The target is a bacterial DUF433 domain-containing protein.

Target sequence: MPIMATATLDWSDCPLVEVIPGKVSGAPLLKNTRLPVEAITGNYDAFREEGLSPDEAIAETLDCYPEAGLDAIKAILSYRAAHQFQAQL

Starting nanobody (VHH), numbered sequentially along the chain: DVQLVESGGGLVQAGGSLGLSCAASGTITNIRLMGWYRQAPGKQREMVATSYSTGLTKYADSAKGRFTISRDNAKNTVYLQMNSLKPEDTAVYYCNYGVIDSDGRFHKYWGQGTQVTVSS

Modelled complex:
């Protein structure tokens, strides 16, 4: 088993993400929406686990949440990738 | 409760064809994929074909060129046309639907399976 680093992802520095107490239980949300960032990343990951390429998984995620828009989905995923990578040793 | 029901399985000679279908009983919404998996005795369940809501389709290498997945979104029904069948295609075939629930979480439903037996 490879050694798995514990990742802590802080969305507070992401310009597209807001945390508002009392809104969706304080979950990190795509700004000006009620869409949890975890819905975007979680569905993307589920499609990747189905064997889809990154671009295919993005297209399916956009189909699930067209209100997010392609650019926002890509930015959320890029932010996570950069910060998950930085959190790993 | 949502229940997936496969039909169309049976016994067929090598080189023959079968069409499978799968429909949901009950209300199911927000379906993002409909697919077919199979499991032969002593083997792990493997993907055969999957249709995504964007229109993307994926096939296992063993199915490409012989099997065709299609769907009727109005009936929440998925089909698998299997041509040029080989004894190696003998398996229980399961349909599955992937949905996004009200919490935004991805959830899979599985059918009970239908037996396909291809005789030499």
């Amino acid at each position: 088993m490879p050694i798995m680093a514990t990742a802590t992802l802080d969305w507070s520095d992401c310009p597209l993400v807001e945390v508002i107490p009392g809104k969706v239980s304080g979950a990190p949300l795509l700004k000006n929406t009620r869409l949890p960032v975890e819905a975007i990343t979680g569905n993307y990951d589920a499609f990747r686990e189905e064997g889809l390429s990154p671009d295919e998984a993005i297209a399916e995620t956009l189909d699930c949440y067209p209100e997010a828009g392609l650019d926002a989905i890509k930015a959320i995923l890029s932010y996570r990738a950069a910060h998950q990578f930085q959190a790993q040793l | 409760d949502v229940q997936l029901v496969e039909s169309g399985g049976g016994l067929v000679q090598a080189g023959g064809s079968l069409g499978l279908s799968c429909a949901a009983s009950g209300t199911i919404t927000n379906i993002r994929l409909m697919g077919w998996y199979r499991q032969a005795p002593g083997k792990q369940r493997e993907m055969v074909a999957t249709s995504y809501s964007t229109g993307l389709t994926k096939y296992a290498d063993s199915a490409k060129g012989r099997f065709t997945i299609s769907r009727d979104n109005a009936k929440n029904t998925v089909y698998l046309q299997m041509n040029s069948l080989k004894p190696e295609d003998t398996a229980v075939y399961y349909c599955n639907y992937g949905v996004i629930d009200s919490d935004g979480r991805f959830h899979k439903y599985w059918g009970q399976g239908t037996q396909v037996t291809v005789s030499s």

All structures and binding effects here are computed predictions that would need confirming by experiment.

The first candidate carries K58L in CDR2. In the starting design, which serves as the parent, K58 rests against target L52 and forms a salt bridge with target E56. Against the target, the K58L variant is predicted to perform far worse than the parent. No reliable bound structure emerges, so the reason has to be inferred: leucine keeps a hydrocarbon surface but has no charge to pair with the glutamate.

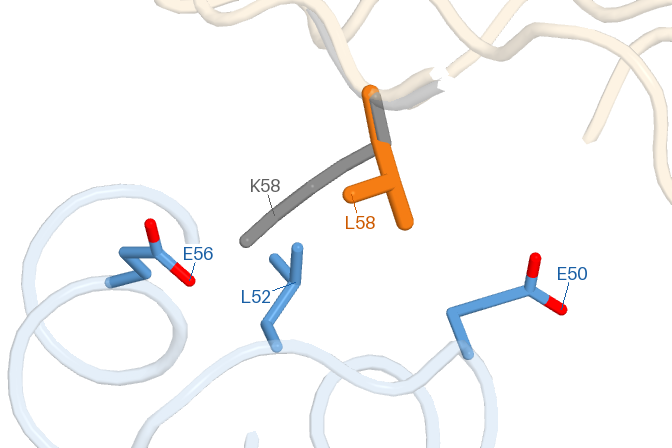
K58L is laid onto the parent's pose, with the old side chain gray, the new one orange, and target E50, L52 and E56 blue. In every panel, a dashed line is a polar contact in that particular model; the text counts only contacts that most of the models share.

The next candidate is L56W/F106L. Binder L56, in CDR2, lies against target L52 and E56, while F106, in CDR3, covers target A46 and F47. It seems from the modelling that this variant binds much less strongly than the parent. Its position on the target is uncertain. Tryptophan may be too bulky, or leucine may fit the helix surface poorly, but the two effects cannot be separated.

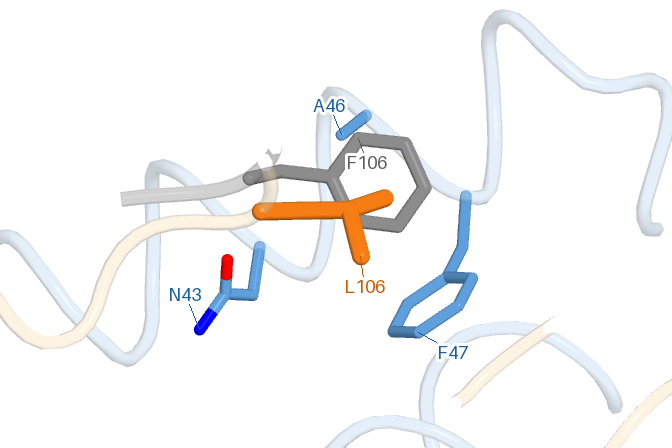
F106L is shown with target N43, A46 and F47.

L56K/K108H changes the same leucine, which touches target L52 and E56, along with CDR3's K108, which pairs with target E50. With the binder modified in this way, its predicted affinity falls sharply, and no dependable complex is obtained. Histidine is shorter than lysine and mostly uncharged at neutral pH, so the salt bridge is probably lost. The new lysine may also be a poor neighbour for the target's leucine.

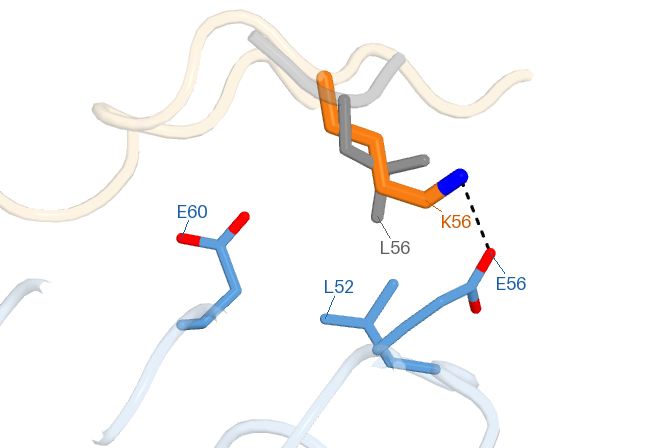
L56K is shown with target L52, E56 and E60.

Y52L/F106E replaces two aromatic residues. Binder Y52, in CDR2, contacts target F47, L52 and E60, and binder F106 contacts target A46 and F47. When the pair is introduced into the parent, computed binding declines steeply. The new contacts cannot be assigned. Both rings next to target F47 are gone, and a charge now occupies a position that faced nonpolar side chains; either change could be costly.

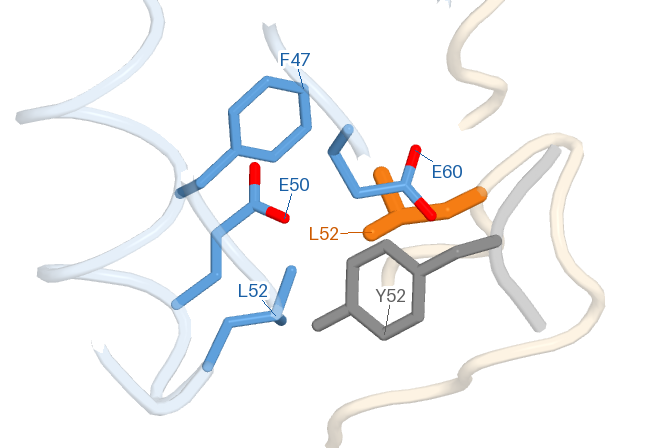
Binder mutation Y52L appears beside target F47, E50, L52 and E60.

Y52R alters only the tyrosine that sits against target F47, L52 and E60. Against the target, this variant is expected to perform far worse than the parent. It cannot be placed with any certainty. Arginine might look well suited to the nearby glutamates, but the result suggests that the ring's fit against nonpolar side chains matters more here than an added positive charge.

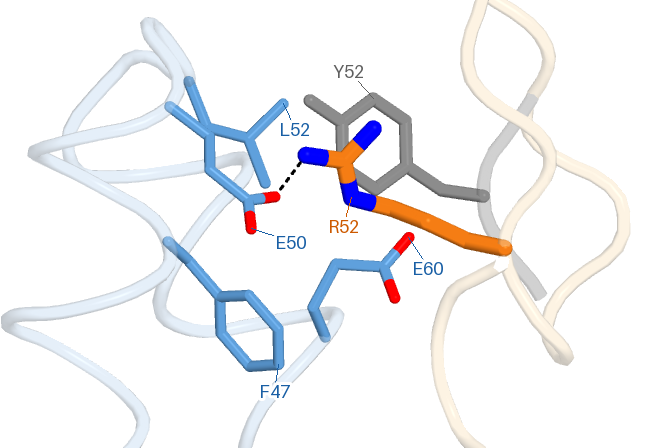
Y52R appears beside target F47, E50, L52 and E60.

R32F moves to CDR1. Binder R32 leans on target F47 and C64, and holds target D63 through both a salt bridge and a hydrogen bond to its backbone. The R32F variant seems, in the prediction, to bind much more weakly than the parent. No trustworthy binding geometry results. Phenylalanine could in principle supply packing, but it offers neither charge nor a hydrogen bond donor, which probably leaves the aspartate unpaired.

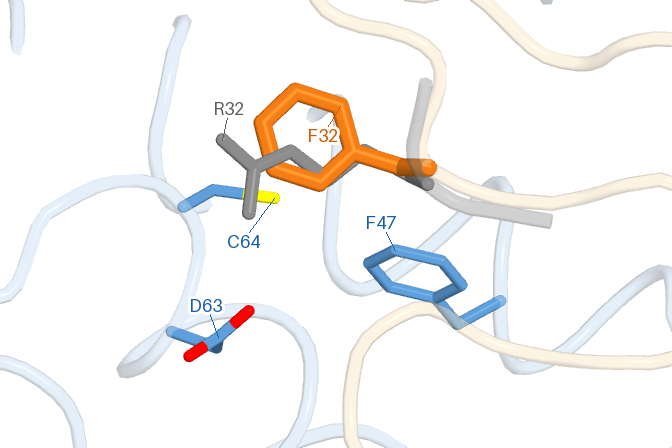
R32F is drawn with target F47, D63 and C64.

Y52N/I100V shrinks two binder side chains: Y52, which meets target F47, L52 and E60, and I100 in CDR3, which meets target N43 and C64. Through these mutations, modelled affinity falls a long way, and the bound arrangement is unresolved. Lost nonpolar surface is a plausible cause. That agrees with the other replacements of Y52, although the valine's share is unknown.

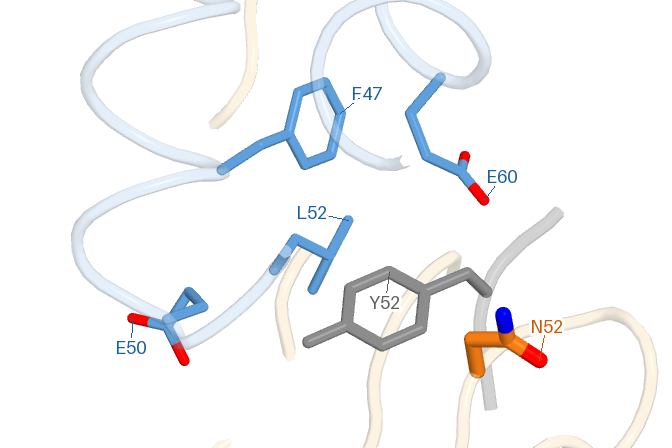
Y52N is drawn with target F47, E50, L52 and E60.

R32N puts a small amide in place of the arginine that reaches target F47, D63 and C64. When it is introduced into the parent, predicted binding declines severely. Again there is no dependable structure to inspect. Asparagine can donate hydrogen bonds, so polarity alone appears insufficient, and the position probably needs arginine's length, its charge or both.

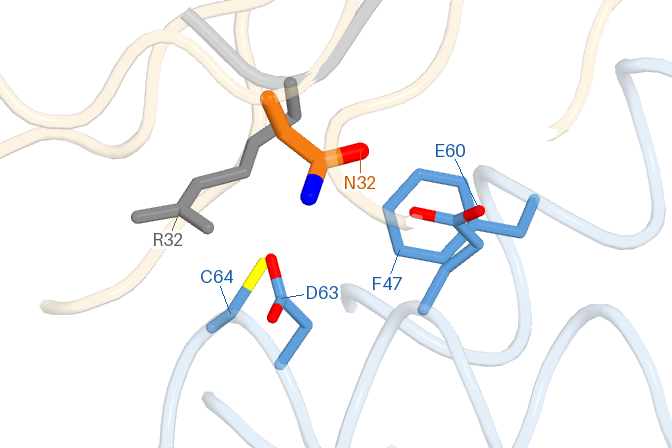
R32N is seen among target F47, E60, D63 and C64.

L33R/I100W enlarges binder L33, a CDR1 residue touching target E50, and binder I100, which touches target N43 and C64. Against the target, the variant is computed to perform far worse than the parent. How it would sit is unclear. Tryptophan may overcrowd the space that isoleucine fills, or arginine may fit badly despite the adjacent glutamate; neither is tested alone.

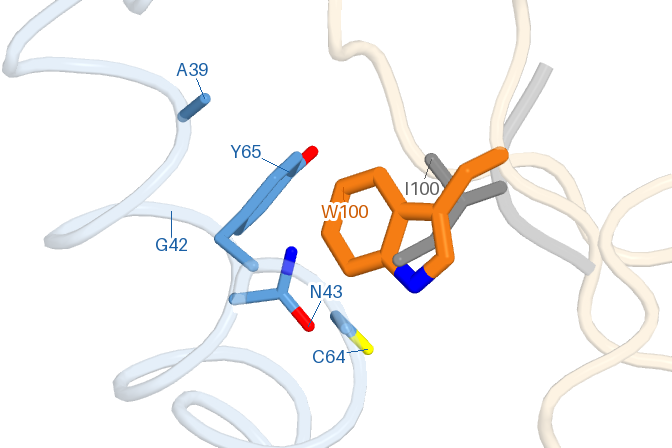
I100W is seen among target A39, G42, N43, C64 and Y65.

F106Y adds a hydroxyl to the binder ring that covers target A46 and F47. It seems from the calculation that this variant binds less strongly than the parent. The tyrosine keeps contact with target A46 but loses target F47. A hydroxyl needs both room and a polar partner, and accommodating it may draw the ring away from its hydrophobic neighbour.

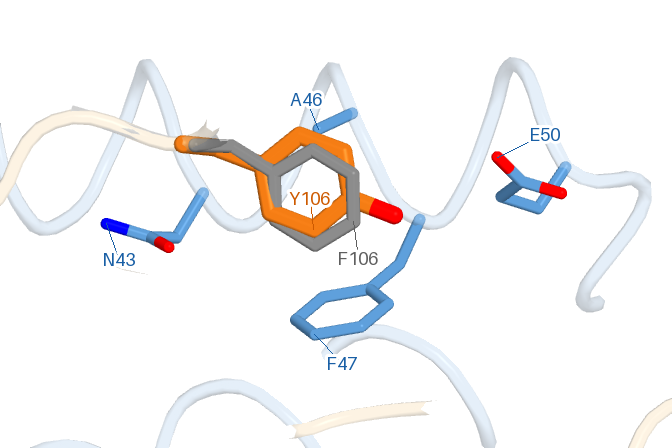
F106Y is shown with target N43, A46, F47 and E50.

G104T gives a side chain to a CDR3 glycine whose backbone hydrogen bonds to target N43. With this modification, the binder's predicted affinity rises. Threonine preserves the backbone bond and adds packing against target A39. That extra surface is a likely source of the gain, and a branched residue may also restrain the loop more than glycine does. The G104T variant becomes the parent.

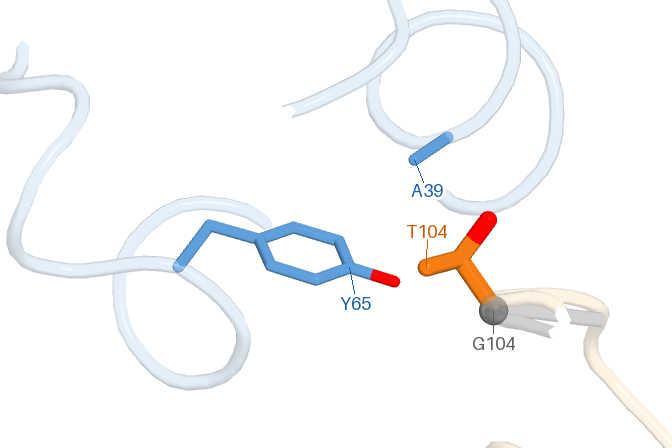
G104T is shown with target A39 and Y65.

The following candidate is T54S/K108Y. Binder T54, in CDR2, hydrogen bonds to target E60 and nestles against target E60 and D63, while binder K108 forms the salt bridge with target E50. When both mutations enter the parent, modelled binding declines. Serine still bonds to target E60, now through its backbone too, and tyrosine makes a hydrogen bond to target E50 in place of the ion pair. Elsewhere, binder R32 loses its salt bridge and hydrogen bond to target D63, and binder K58 leaves target L52. The lost charge pairs may explain the decline, though neither mutation can be singled out.

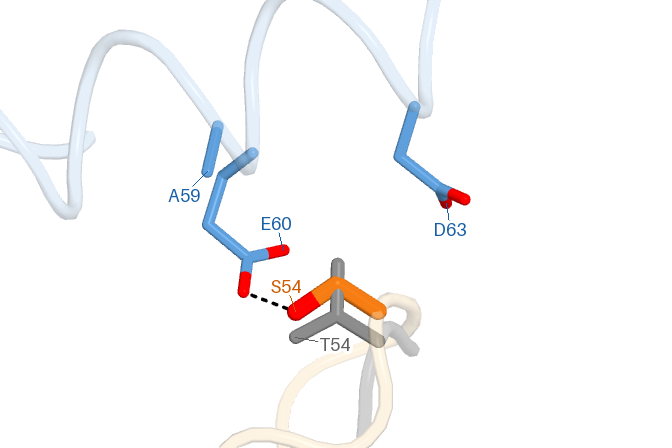
T54S appears beside target A59, E60 and D63.

T54K/K58R replaces the threonine that engages target E60 and D63, and the lysine that engages target L52 and E56. Against the target, this variant is predicted to perform worse than the parent. The new lysine touches target A59 and E60 without the hydrogen bond, and the arginine contacts target G51 instead of the former partners. Binder R32 and S53 gain polar contacts with target E60, while binder Y52 leaves target F47 and E60 and bonds to the backbone of target E50. These new interactions apparently do not repay the lost ones.

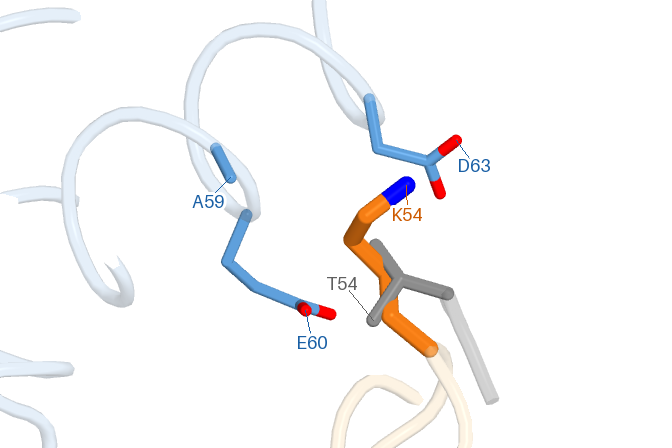
T54K appears beside target A59, E60 and D63.

T54N changes that threonine alone, with its hydrogen bond to target E60 and its packing against target E60 and D63. The modelled variant seems to bind far less strongly than the parent. Asparagine retains the hydrogen bond but not the packing. Binder R32 and S53 again pick up target E60, and binder Y52 again trades target F47 for the backbone of target E50. Threonine's compact shape may help seat CDR2, although the contacts do not explain why this loss exceeds the previous one.

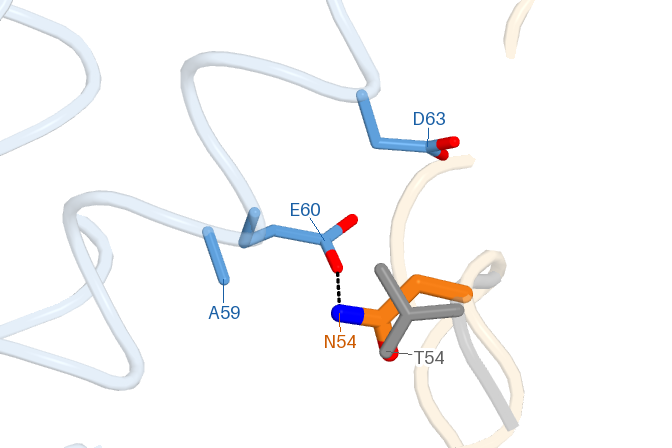
T54N is drawn with target A59, E60 and D63.

R32H substitutes histidine for the arginine that lies along target F47 and C64 and pairs with target D63. With this change, computed affinity drops sharply, and no credible complex is found. Histidine is short and largely neutral. Taken with phenylalanine and asparagine, it supports the inference that this position needs a long, positively charged side chain.

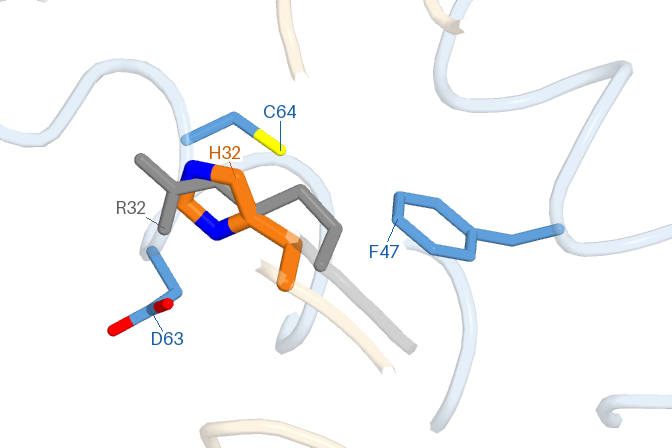
R32H is drawn with target F47, D63 and C64.

S102D/D103Y changes neighbouring CDR3 residues, neither of which has a consistent contact with the target. When they are introduced into the parent, predicted binding improves. Binder D102 still has no steady partner, but Y103 settles against target L35 and Y65, bonds through its backbone to target Y65, and hydrogen bonds to target E67. Binder T104 also gains contact with target P36. The tyrosine plausibly extends the interface onto the target's loops, though moving the negative charge may contribute too. Both mutations join G104T in the parent.

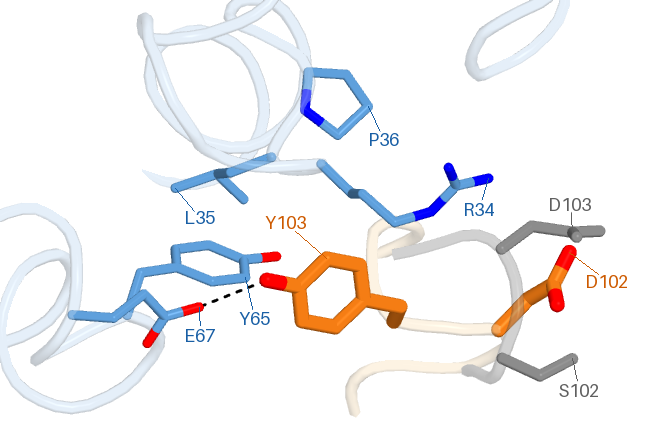
S102D/D103Y is shown with target R34, L35, P36, Y65 and E67, with the earlier binder laid onto the new pose.

L56P puts proline in place of the CDR2 leucine that contacts target L52 and E56. Against the target, this variant is expected to perform worse than the parent. Proline keeps both contacts, but binder Y52 shifts from target F47 and E60 towards target E50. Binder R32 gains a salt bridge with target E60 and loses its bond to the backbone of target D63. Proline's constrained backbone may reshape the loop, showing how a mutation can keep its own contacts while disturbing others.

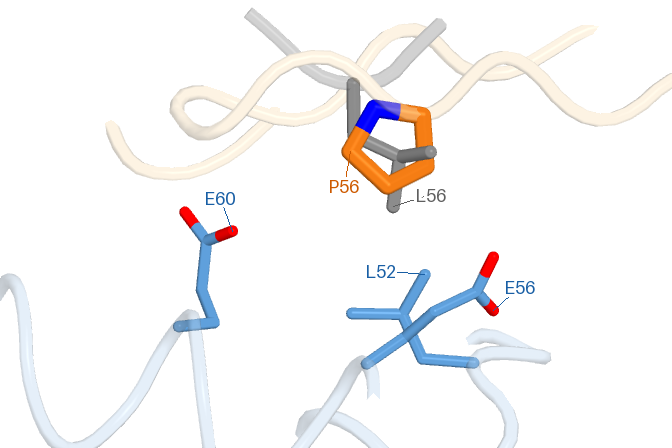
L56P is seen among target L52, E56 and E60.

S53A/F106M changes binder S53, a CDR2 residue that hydrogen bonds to target D63, and binder F106, the ring over target A46 and F47. It seems from the prediction that this variant binds more strongly than the parent. Alanine only grazes target E60 and D63, while methionine keeps both of the ring's partners and adds a backbone hydrogen bond to target N43. In CDR3, Y103 gains target A39, R105 gains target G42, and D102 takes over from Y103 the backbone bond to target Y65. The bonds from binder Y103 to target E67 and from binder R32 to the backbone of target D63 are lost. Flexible methionine may let CDR3 settle more closely, but its effect is not isolated from the alanine's. Both mutations are kept.

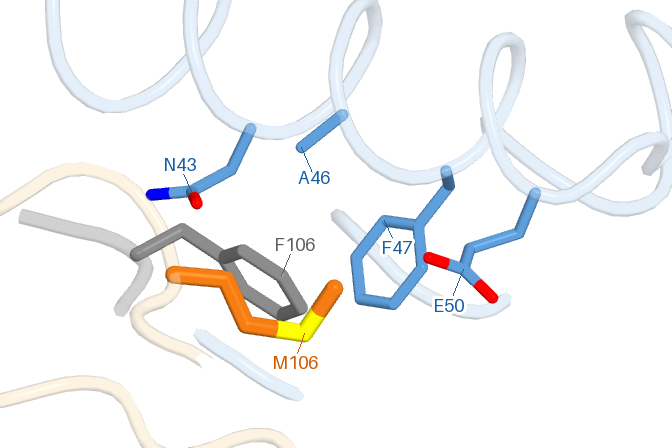
F106M is seen among target N43, A46, F47 and E50.

The best design overall is S53A/S102D/D103Y/G104T/F106M, which is predicted to bind far better than the starting nanobody and has a confidently modelled interface.

Final sequence: DVQLVESGGGLVQAGGSLGLSCAASGTITNIRLMGWYRQAPGKQREMVATSYATGLTKYADSAKGRFTISRDNAKNTVYLQMNSLKPEDTAVYYCNYGVIDDYTRMHKYWGQGTQVTVSS

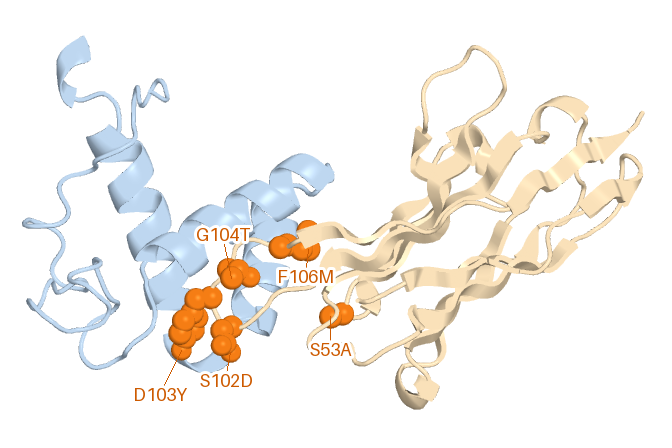
The whole final complex is shown with the target pale blue, the binder pale orange, and the side chains that differ from the start as orange spheres.

Against this target, the predictions favor a binder that covers the nonpolar patch of target A46, F47 and L52 while pairing with the acidic residues around it. Binder R32 supplies a long, positive side chain for target D63, Y52 an aromatic ring for target F47 and L52, and T54 a compact hydrogen bond donor for target E60. Binder K58 and K108 pair with target E56 and E50, respectively. Binder L33, L56 and I100 add aliphatic packing, though the evidence for L33, I100 and K108 comes only from combined mutations.

In CDR3, the predictions favor threonine at 104, with its backbone bonded to target N43, and D102 together with Y103, whose ring spreads over target L35, P36, A39 and Y65. Binder R105 lies against target G42 and A46 and pairs with target E49 in the final model. Position 106 suits a nonpolar side chain that reaches both target A46 and F47: phenylalanine or, better when accompanied by A53, methionine. The predictions disfavor replacing binder R32, Y52 or T54, removing the charge at 58, placing proline at 56 and adding a hydroxyl at 106. They also disfavor changes that pull binder Y52 away from target F47, even when new hydrogen bonds appear in exchange.